Interviewer: The target is a bacterial SMc04008-like domain-containing protein: MTDTRTELEAAVFRRLVQHLRDRPEVQNIDLMNLAGFCRNCLSNWYADAAAEKGEPIDKEAARELVYGMPYAEWKARHQTEATPEQQAAFAAKQAAAHKA

The starting minibinder is: SAFLDALFHSPSEDIRRFMREEHEEILARRRAEGLSVSRAAVDADLERAGHAYLQDNFGLPPQ

Computed backbone of the complex, before any changes:
């Protein structure tokens, strides 16, 4: 009864995932600092949804669904060490939210 | 510690969940191995786990 809306939402999710795969230079810390979530959050949310439907998948399988490769490989190829600026931004976001 | 407080109260639900689950896992592991479950010992494990999580997910270097 909600097949069309569900299909549209799935298509948008697939588009989002591909968009992120096409921009591997964008770091997870940048996403987290900007929007409060990152690629790993998407994988966790997928795994949460699977478990909720009674079809749990392991954490690494969920990561592969989002990254299109094993997460360890993606890190080796694309993740950089956070700069002092990225570290400071992360710390500021944690401090601001704690006070709120 | 200020570090642990920040992670346990992080605006990220995923970070908060990791810290809570890791705390339970640390307690279970220490009890199974007959190790101390003092606040100091558990907090030291939590700090290592928190730093490893941030390094893994975000490339943040350990302090």
């Amino acid at each position: 009864m909600t097949d069309t809306r569900t299909e549209l939402e799935a298509a948008v999710f697939r588009r989002l995932v591909q968009h992120l795969r096409d921009r591997p230079e964008v770091q997870n810390i940048d996403l987290m600092n900007l929007a409060g979530f990152c690629r790993n959050c998407l994988s966790n949310w997928y795994a949460d949804a699977a478990a909720e439907k009674g079809e749990p998948i392991d954490k690494e399988a969920a990561r592969e669904l989002v990254y299109g490769m094993p997460y360890a490989e993606w890190k080796a190829r694309h993740q950089t060490e956070a700069t002092p600026e990225q570290q400071a931004a992360f710390a500021a976001k944690q401090a601001a939210a704690h006070k709120a | 510690s200020a570090f642990l407080d920040a992670l346990f109260h992080s605006p990220s639900e995923d970070i908060r969940r990791f810290m809570r689950e890791e705390h339970e896992e640390i307690l279970a592991r220490r009890r199974a191995e007959g190790l101390s479950v003092s606040r100091a010992a558990v907090d030291a494990d939590l700090e290592r786990a928190g730093h490893a999580y941030l390094q893994d997910n975000f490339g943040l270097p350990p302090q």

Designer: All structures and binding outcomes here are computed predictions, not measurements.

Interviewer: Suppose the binder gets D56E/F58T/L60S. Its Asp56 forms salt bridges with the target's Arg63 and Lys75, while Phe58 and Leu60 both pack against target Ile29 and Phe90, among others. What happens to binding?

Designer: Predicted binding falls sharply, and no reliable pose emerges. Replacing two large hydrophobic side chains with small polar ones probably leaves that surface uncovered, though Glu56 may share the blame.

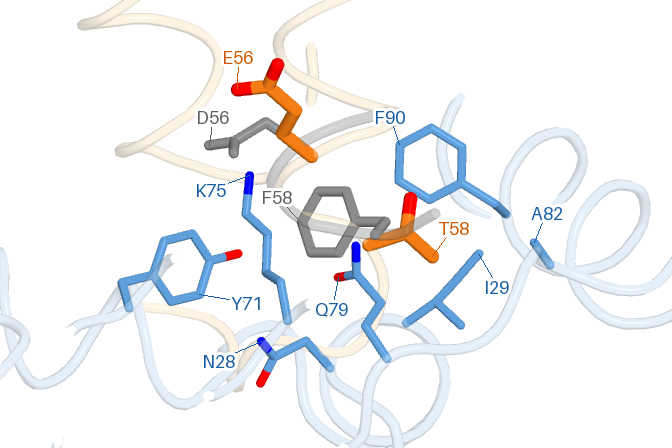
F58T and D56E, overlaid on the earlier pose near target Ile29, Lys75 and Phe90, with old side chains gray, new ones orange and target residues blue. Throughout, dashed lines are the polar contacts of just the one model drawn; only those that persist from model to model count as bonds in the text.

Interviewer: Binder Ile15 rests on target Phe90, and Asn57 hydrogen-bonds to target Asn40. Does I15V/N57L enhance affinity over the starting design?

Designer: No, predicted affinity is diminished. The shorter Val15 loses Phe90. Leu57 lies against Asn40 and gains a backbone hydrogen bond to target Gln79, but its side chain cannot hydrogen-bond. Either loss could matter.

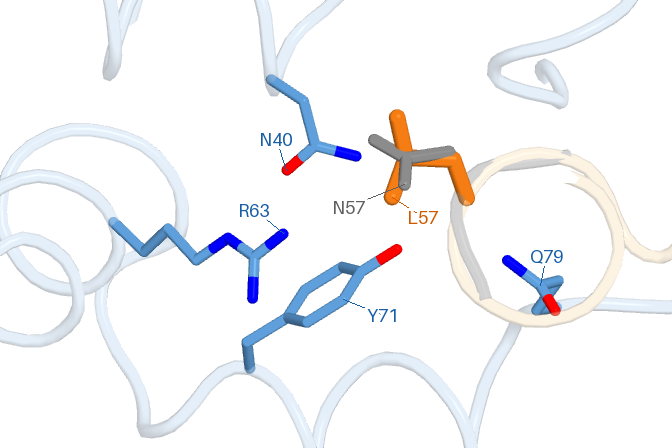
N57L beside target Asn40 and Gln79.

Interviewer: Is L54I/F58I deleterious? Binder Leu54 touches target Phe90, and Phe58 sits against target Asn28, Ile29, Met32, Cys38 and Phe90.

Designer: Yes, severely so in the prediction, which finds no dependable pose. Both positions stay hydrophobic, so shape probably matters: isoleucine branches near the backbone and may fit this helix's packing poorly.

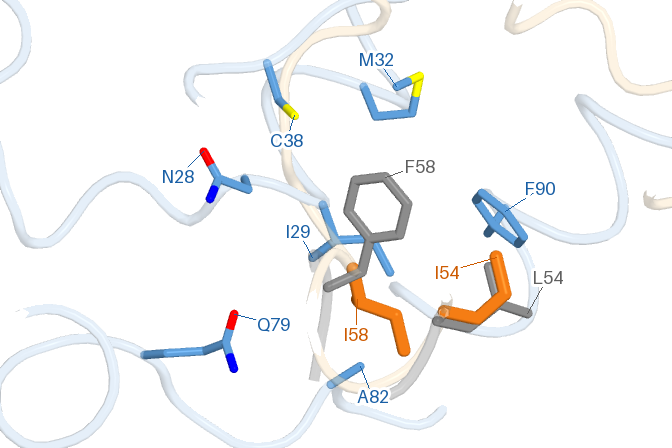
F58I and L54I, overlaid on the earlier pose near target Ile29, Met32 and Phe90.

Interviewer: Binder Asp14 touches target Cys41, and Asp56 pairs with target Arg63 and Lys75. Tighter or looser after D14H/D56E?

Designer: Much looser, as modelled. His14 adds contact with target Cys38, but Glu56 keeps Lys75 and loses Arg63, suggesting that the same charge on a longer arm is a poor substitute. Binder Glu13 also ends up near target Asp48, a likely repulsion.

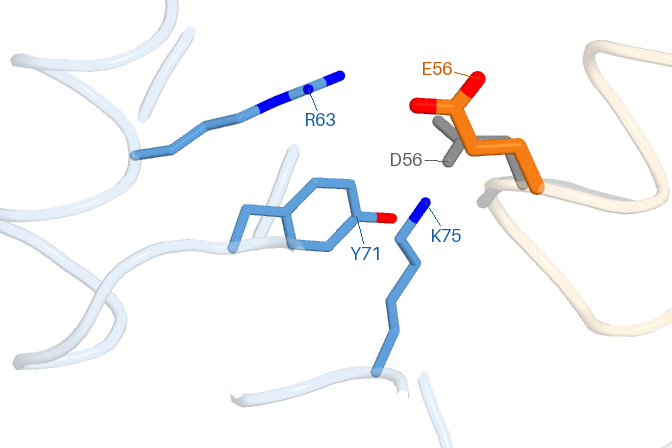
D56E with target Arg63, Tyr71 and Lys75.

Interviewer: Does A6G/N57Y reduce affinity? Binder Ala6 grazes target Gln94, and Asn57 has its hydrogen bond to target Asn40.

Designer: Yes, it reduces predicted affinity. Tyr57 hydrogen-bonds to target Arg63 but merely leans on Asn40. That may be a poor trade, or the flexible Gly6 may weaken the first helix.

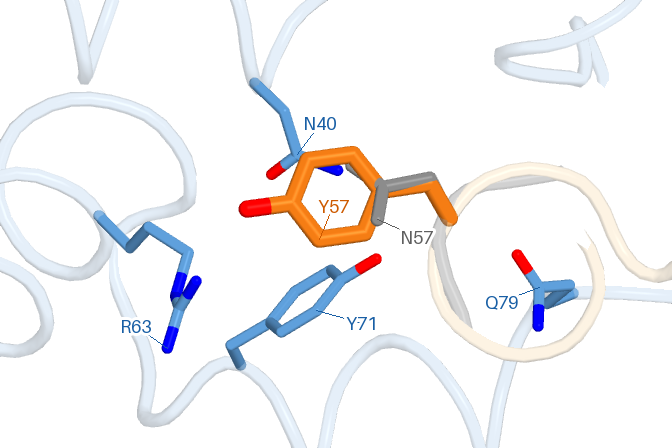
N57Y near target Asn40 and Arg63.

Interviewer: Say we introduce I15M/R17D, where binder Ile15 meets target Phe90 and Arg17 forms a salt bridge with target Asp48. What does binding do?

Designer: It is predicted to decrease. Met15 still reaches Phe90, but Asp17 has no lasting partner. The charge reversal is the likelier culprit, since an acid cannot pair with Asp48.

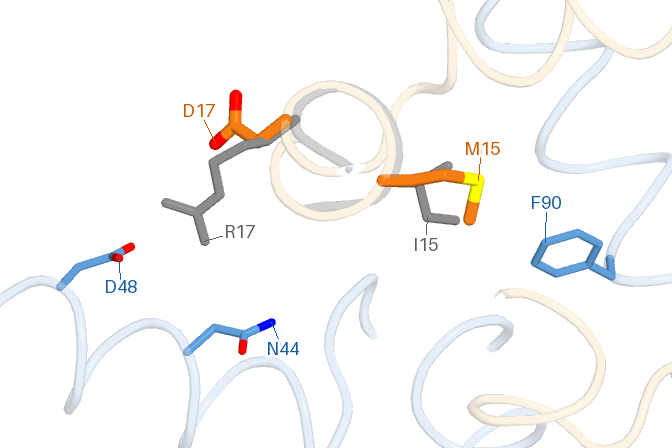
I15M and R17D with target Asp48 and Phe90.

Interviewer: Binder Ala6 skims target Gln94, His23 has no regular partner, and Leu60 covers target Ile29, Ala82, Gln87 and Phe90. Does A6N/H23R/L60Q show enhanced affinity?

Designer: Yes, predicted affinity is enhanced, and this mutant becomes the current lead. Asn6 packs against Gln94 and hydrogen-bonds to target His98. Arg23 stays off the interface, Gln60 retains only Gln87, and Phe58 loses target Cys38. Asn6 may outweigh the lost packing, but its effect isn't isolated.

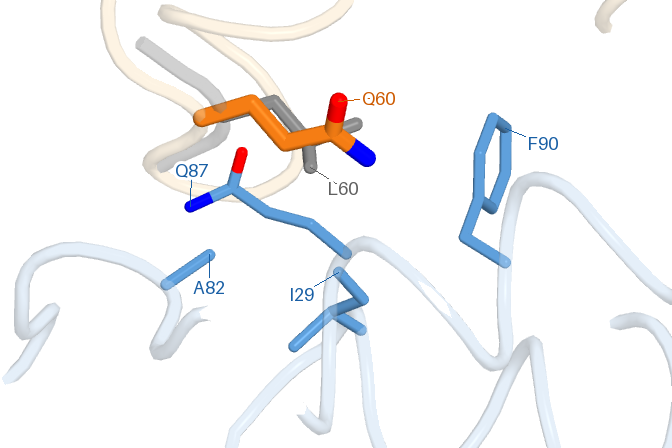
L60Q among target Ile29, Ala82, Gln87 and Phe90.

Interviewer: Is H9S/F58H deleterious to the current lead? Binder His9 lies against target His98, and Phe58 against target Asn28, Ile29, Met32 and Phe90.

Designer: Yes, the predicted damage is large, with no trustworthy pose. Histidine's smaller, polar ring probably suits that largely hydrophobic patch badly, and shortening residue 9 may add to the loss.

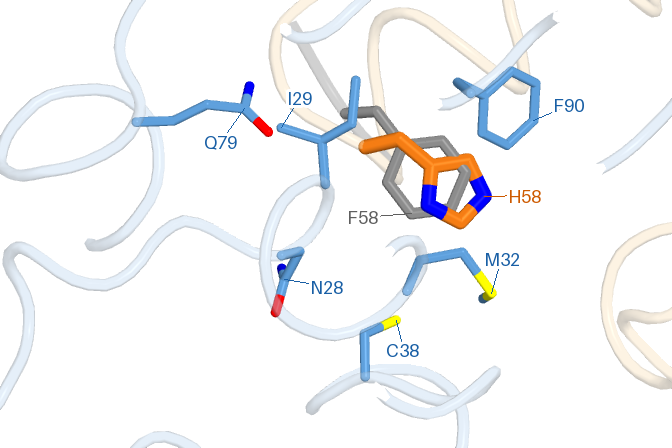
F58H, overlaid on the earlier pose near target Ile29, Met32 and Phe90.

Interviewer: In the current lead, Asp14 touches target Cys41 and hydrogen-bonds to target Trp45, while Ile15 contacts target Phe90. Tighter or looser after D14F/I15L?

Designer: Looser, by prediction. Phe14 spreads over target Cys41, Asn44 and Trp45 but gives up the hydrogen bond, and Leu15 only brushes Phe90. Binder Ser12 also leaves target Met32. The added bulk apparently doesn't compensate.

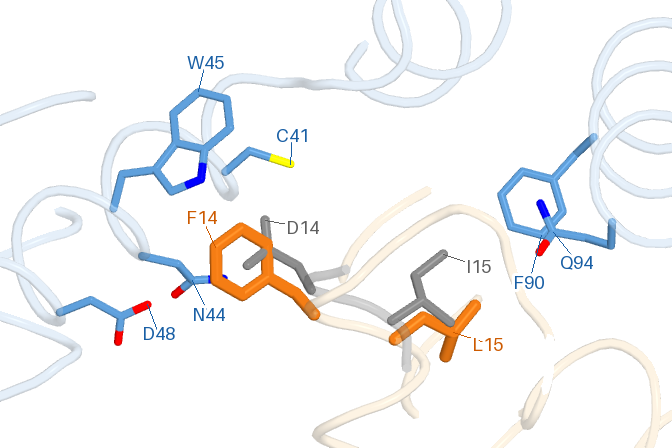
D14F and I15L with target Cys41, Asn44, Trp45 and Phe90.

Interviewer: Does P11H/D14T/F58L lower affinity? Binder Pro11 rests on target Gln94 and Ala97, Asp14 bonds to target Trp45, and Phe58 fills the patch around target Met32.

Designer: Yes, computed affinity drops steeply. His11 finds hydrogen bonds to Gln94 and the Met32 backbone, and Leu58 keeps the phenylalanine's partners. However, Thr14 loses Trp45, and binder Asp56 loses target Arg63. Those losses, or giving up proline's rigidity, could be responsible.

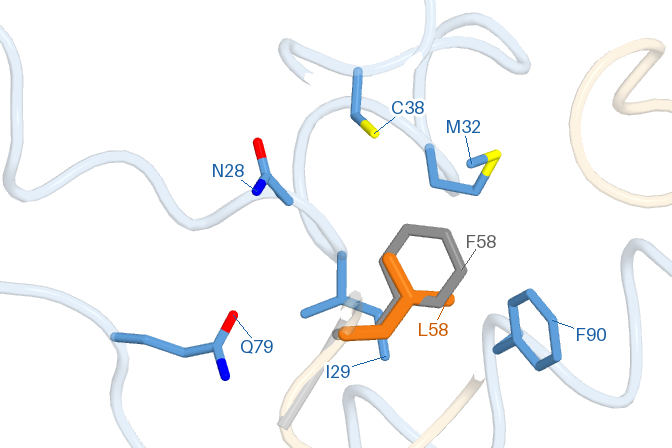
F58L near target Asn28, Ile29, Met32 and Phe90.

Interviewer: Suppose we make R17K/Q60I. Binder Arg17 pairs with target Asp48, and Gln60 touches only target Gln87. What happens to binding?

Designer: Predicted binding increases, making this the current lead. Lys17 preserves the salt bridge, while Ile60 keeps Gln87 and adds target Ile29 and Phe90. Restored hydrophobic packing is the likely reason, although lysine may contribute.

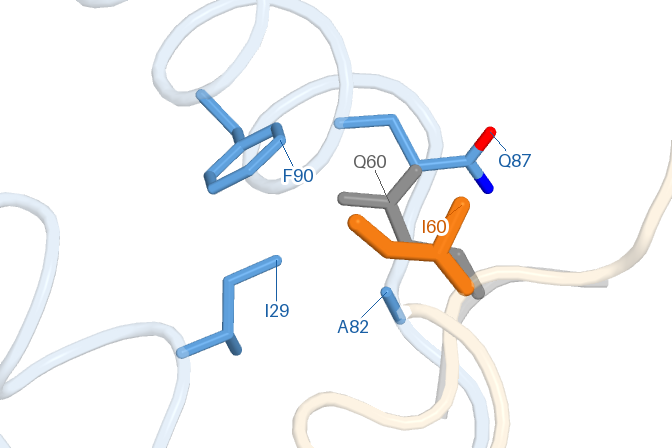
Q60I with target Ile29, Gln87 and Phe90.

Interviewer: Neither Gly50 nor Gln63 of the binder makes sustained contact with the target. Does G50A/Q63F enhance affinity over the current lead?

Designer: Yes, in the model, so both mutations carry forward. Neither new residue engages the target steadily, so their own contacts don't explain it. Elsewhere, binder Asn6 gains target Ala95, Leu7 gains target Phe90, and Asp14 hydrogen-bonds to target Asn44. Alanine may stabilize the third helix better than glycine.

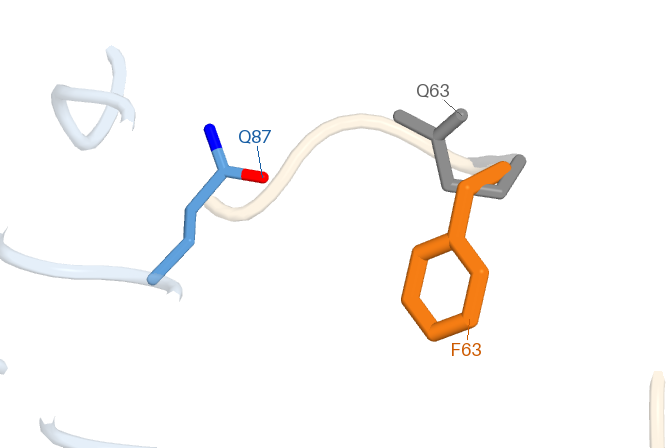
Q63F shown with target Gln87.

Interviewer: Is D5N/F58I deleterious? Binder Asp5 just reaches target His98, and Phe58 still contacts target Asn28, Ile29, Met32 and Phe90.

Designer: Yes, it is predicted to be. Asn5 remains peripheral and Ile58 keeps the same partners, but binder Asp56 and Gly59 lose their backbone hydrogen bonds to target Gln79. Isoleucine may seat this stretch differently from the flat ring.

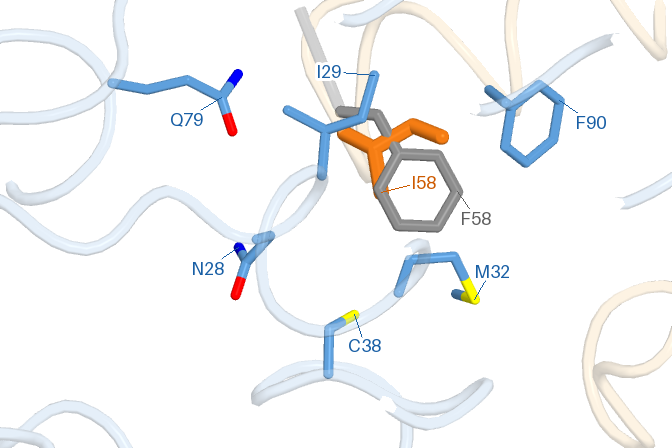
F58I near target Ile29, Met32, Gln79 and Phe90.

Interviewer: Binder Asp5 grazes target His98, Leu54 meets target Phe90, and Ile60 covers target Ile29, Gln87 and Phe90. Tighter or looser after D5E/L54F/I60Q?

Designer: Far looser, the prediction says. Glu5 stays marginal and Phe54 touches Phe90, but Gln60 hardly engages. Binder Phe58 loses Phe90, and backbone bonds to target Gln79 and Ala82 break. An earlier lead tolerated Gln60, so crowding by Phe54 may compound the lost packing.

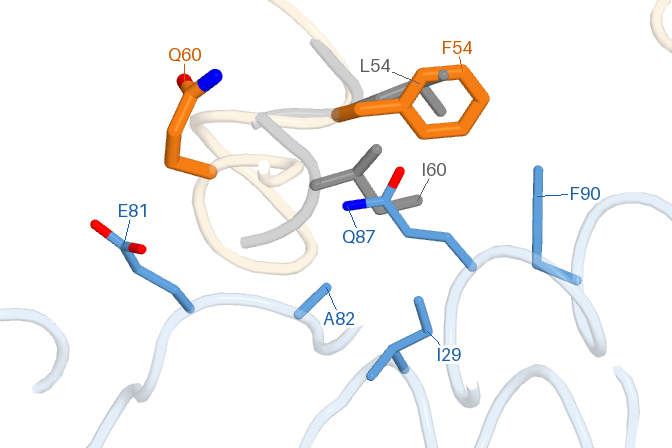
I60Q and L54F near target Ile29, Ala82, Gln87 and Phe90.

Interviewer: Does D56W/F58H reduce affinity? Binder Asp56 bridges target Arg63 and Lys75, and Phe58 occupies the patch by target Ile29, Met32 and Phe90.

Designer: Yes, predicted affinity is greatly reduced. Trp56 packs against target Tyr71 and Lys75 but cannot form salt bridges, and His58 holds only Met32. The mutant probably suffers from losing both charge pairing and hydrophobic cover.

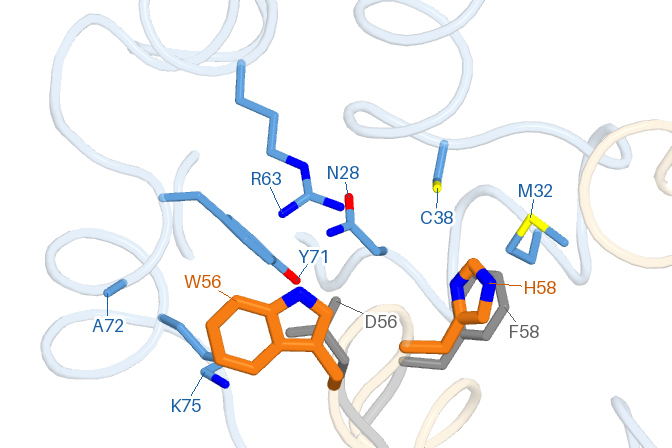
F58H and D56W with target Met32, Arg63, Tyr71 and Lys75.

Interviewer: Say we introduce P11E/D14H. Binder Pro11 lies on target Lys93, Gln94 and Ala97, and Asp14 hydrogen-bonds to target Asn44 and Trp45. How does binding respond?

Designer: Modelled binding decreases greatly. Glu11 makes only glancing contacts, and His14 keeps a bond to Asn44 but loses Trp45. Proline's snug fit and aspartate's hydrogen bonding may both matter.

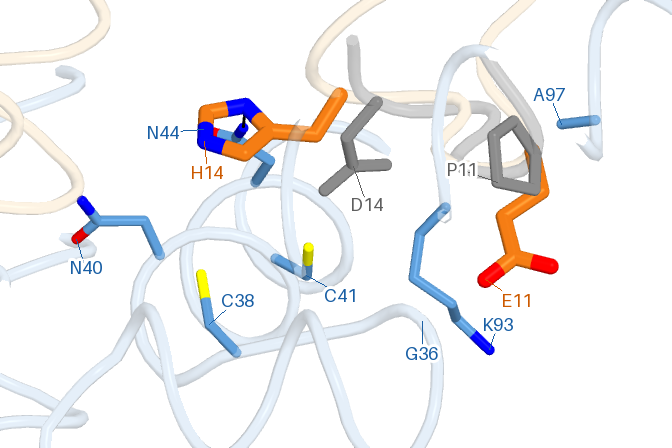
D14H and P11E near target Cys41, Asn44, Lys93 and Ala97.

Interviewer: Binder Asp5 sits at the edge of target His98, and Ile60 contacts target Ile29, Gln87 and Phe90. Does D5Y/I60F show enhanced affinity?

Designer: No, predicted affinity is comparable, and the current lead stays. Tyr5 packs against His98, and Phe60 keeps isoleucine's partners. Position 60 seems to accept different hydrophobic shapes, with no evident reward for size.

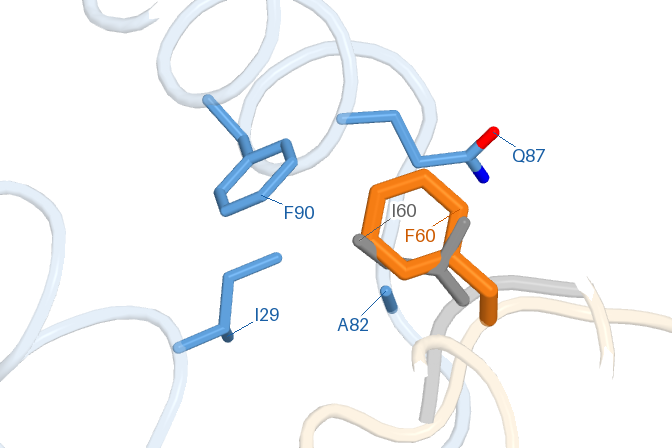
I60F with target Ile29, Gln87 and Phe90.

Interviewer: Which design is best overall?

Designer: The one carrying A6N/R17K/H23R/G50A/L60I/Q63F. It is predicted to bind far better than the start, with a confidently modelled interface: SAFLDNLFHSPSEDIRKFMREEREEILARRRAEGLSVSRAAVDADLERAAHAYLQDNFGIPPF

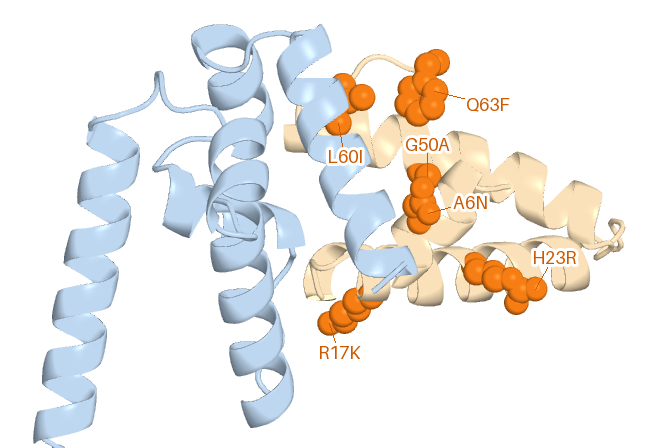
The final complex, with the target pale blue, the binder pale orange and side chains that differ from the start as orange spheres.

Interviewer: What does this target want from a binder?

Designer: The predictions favor hydrophobic cover over target Ile29, Met32 and Phe90. That means binder Phe58, supported by Leu54, Ile15 and a residue such as isoleucine or phenylalanine at 60. Every mutant replacing Phe58 fares worse, though each carries other mutations too.

Around that patch, they favor matched polar partners: binder Asp56 for target Arg63 and Lys75, Asn57 for target Asn40, Asp14 for target Asn44 and Trp45, and lysine or arginine at 17 for target Asp48. Binder Asn6, His9 and Pro11 suit the target helix running from Lys93 to His98, and helix-friendly Ala50 may help indirectly.

They argue against smaller or polar residues at 58, longer ones at 56, an acid at 17, and trading hydrogen bonds for bulk at 14 or 57. They also favor leaving the backbone bonds to target Gln79 and Ala82 undisturbed.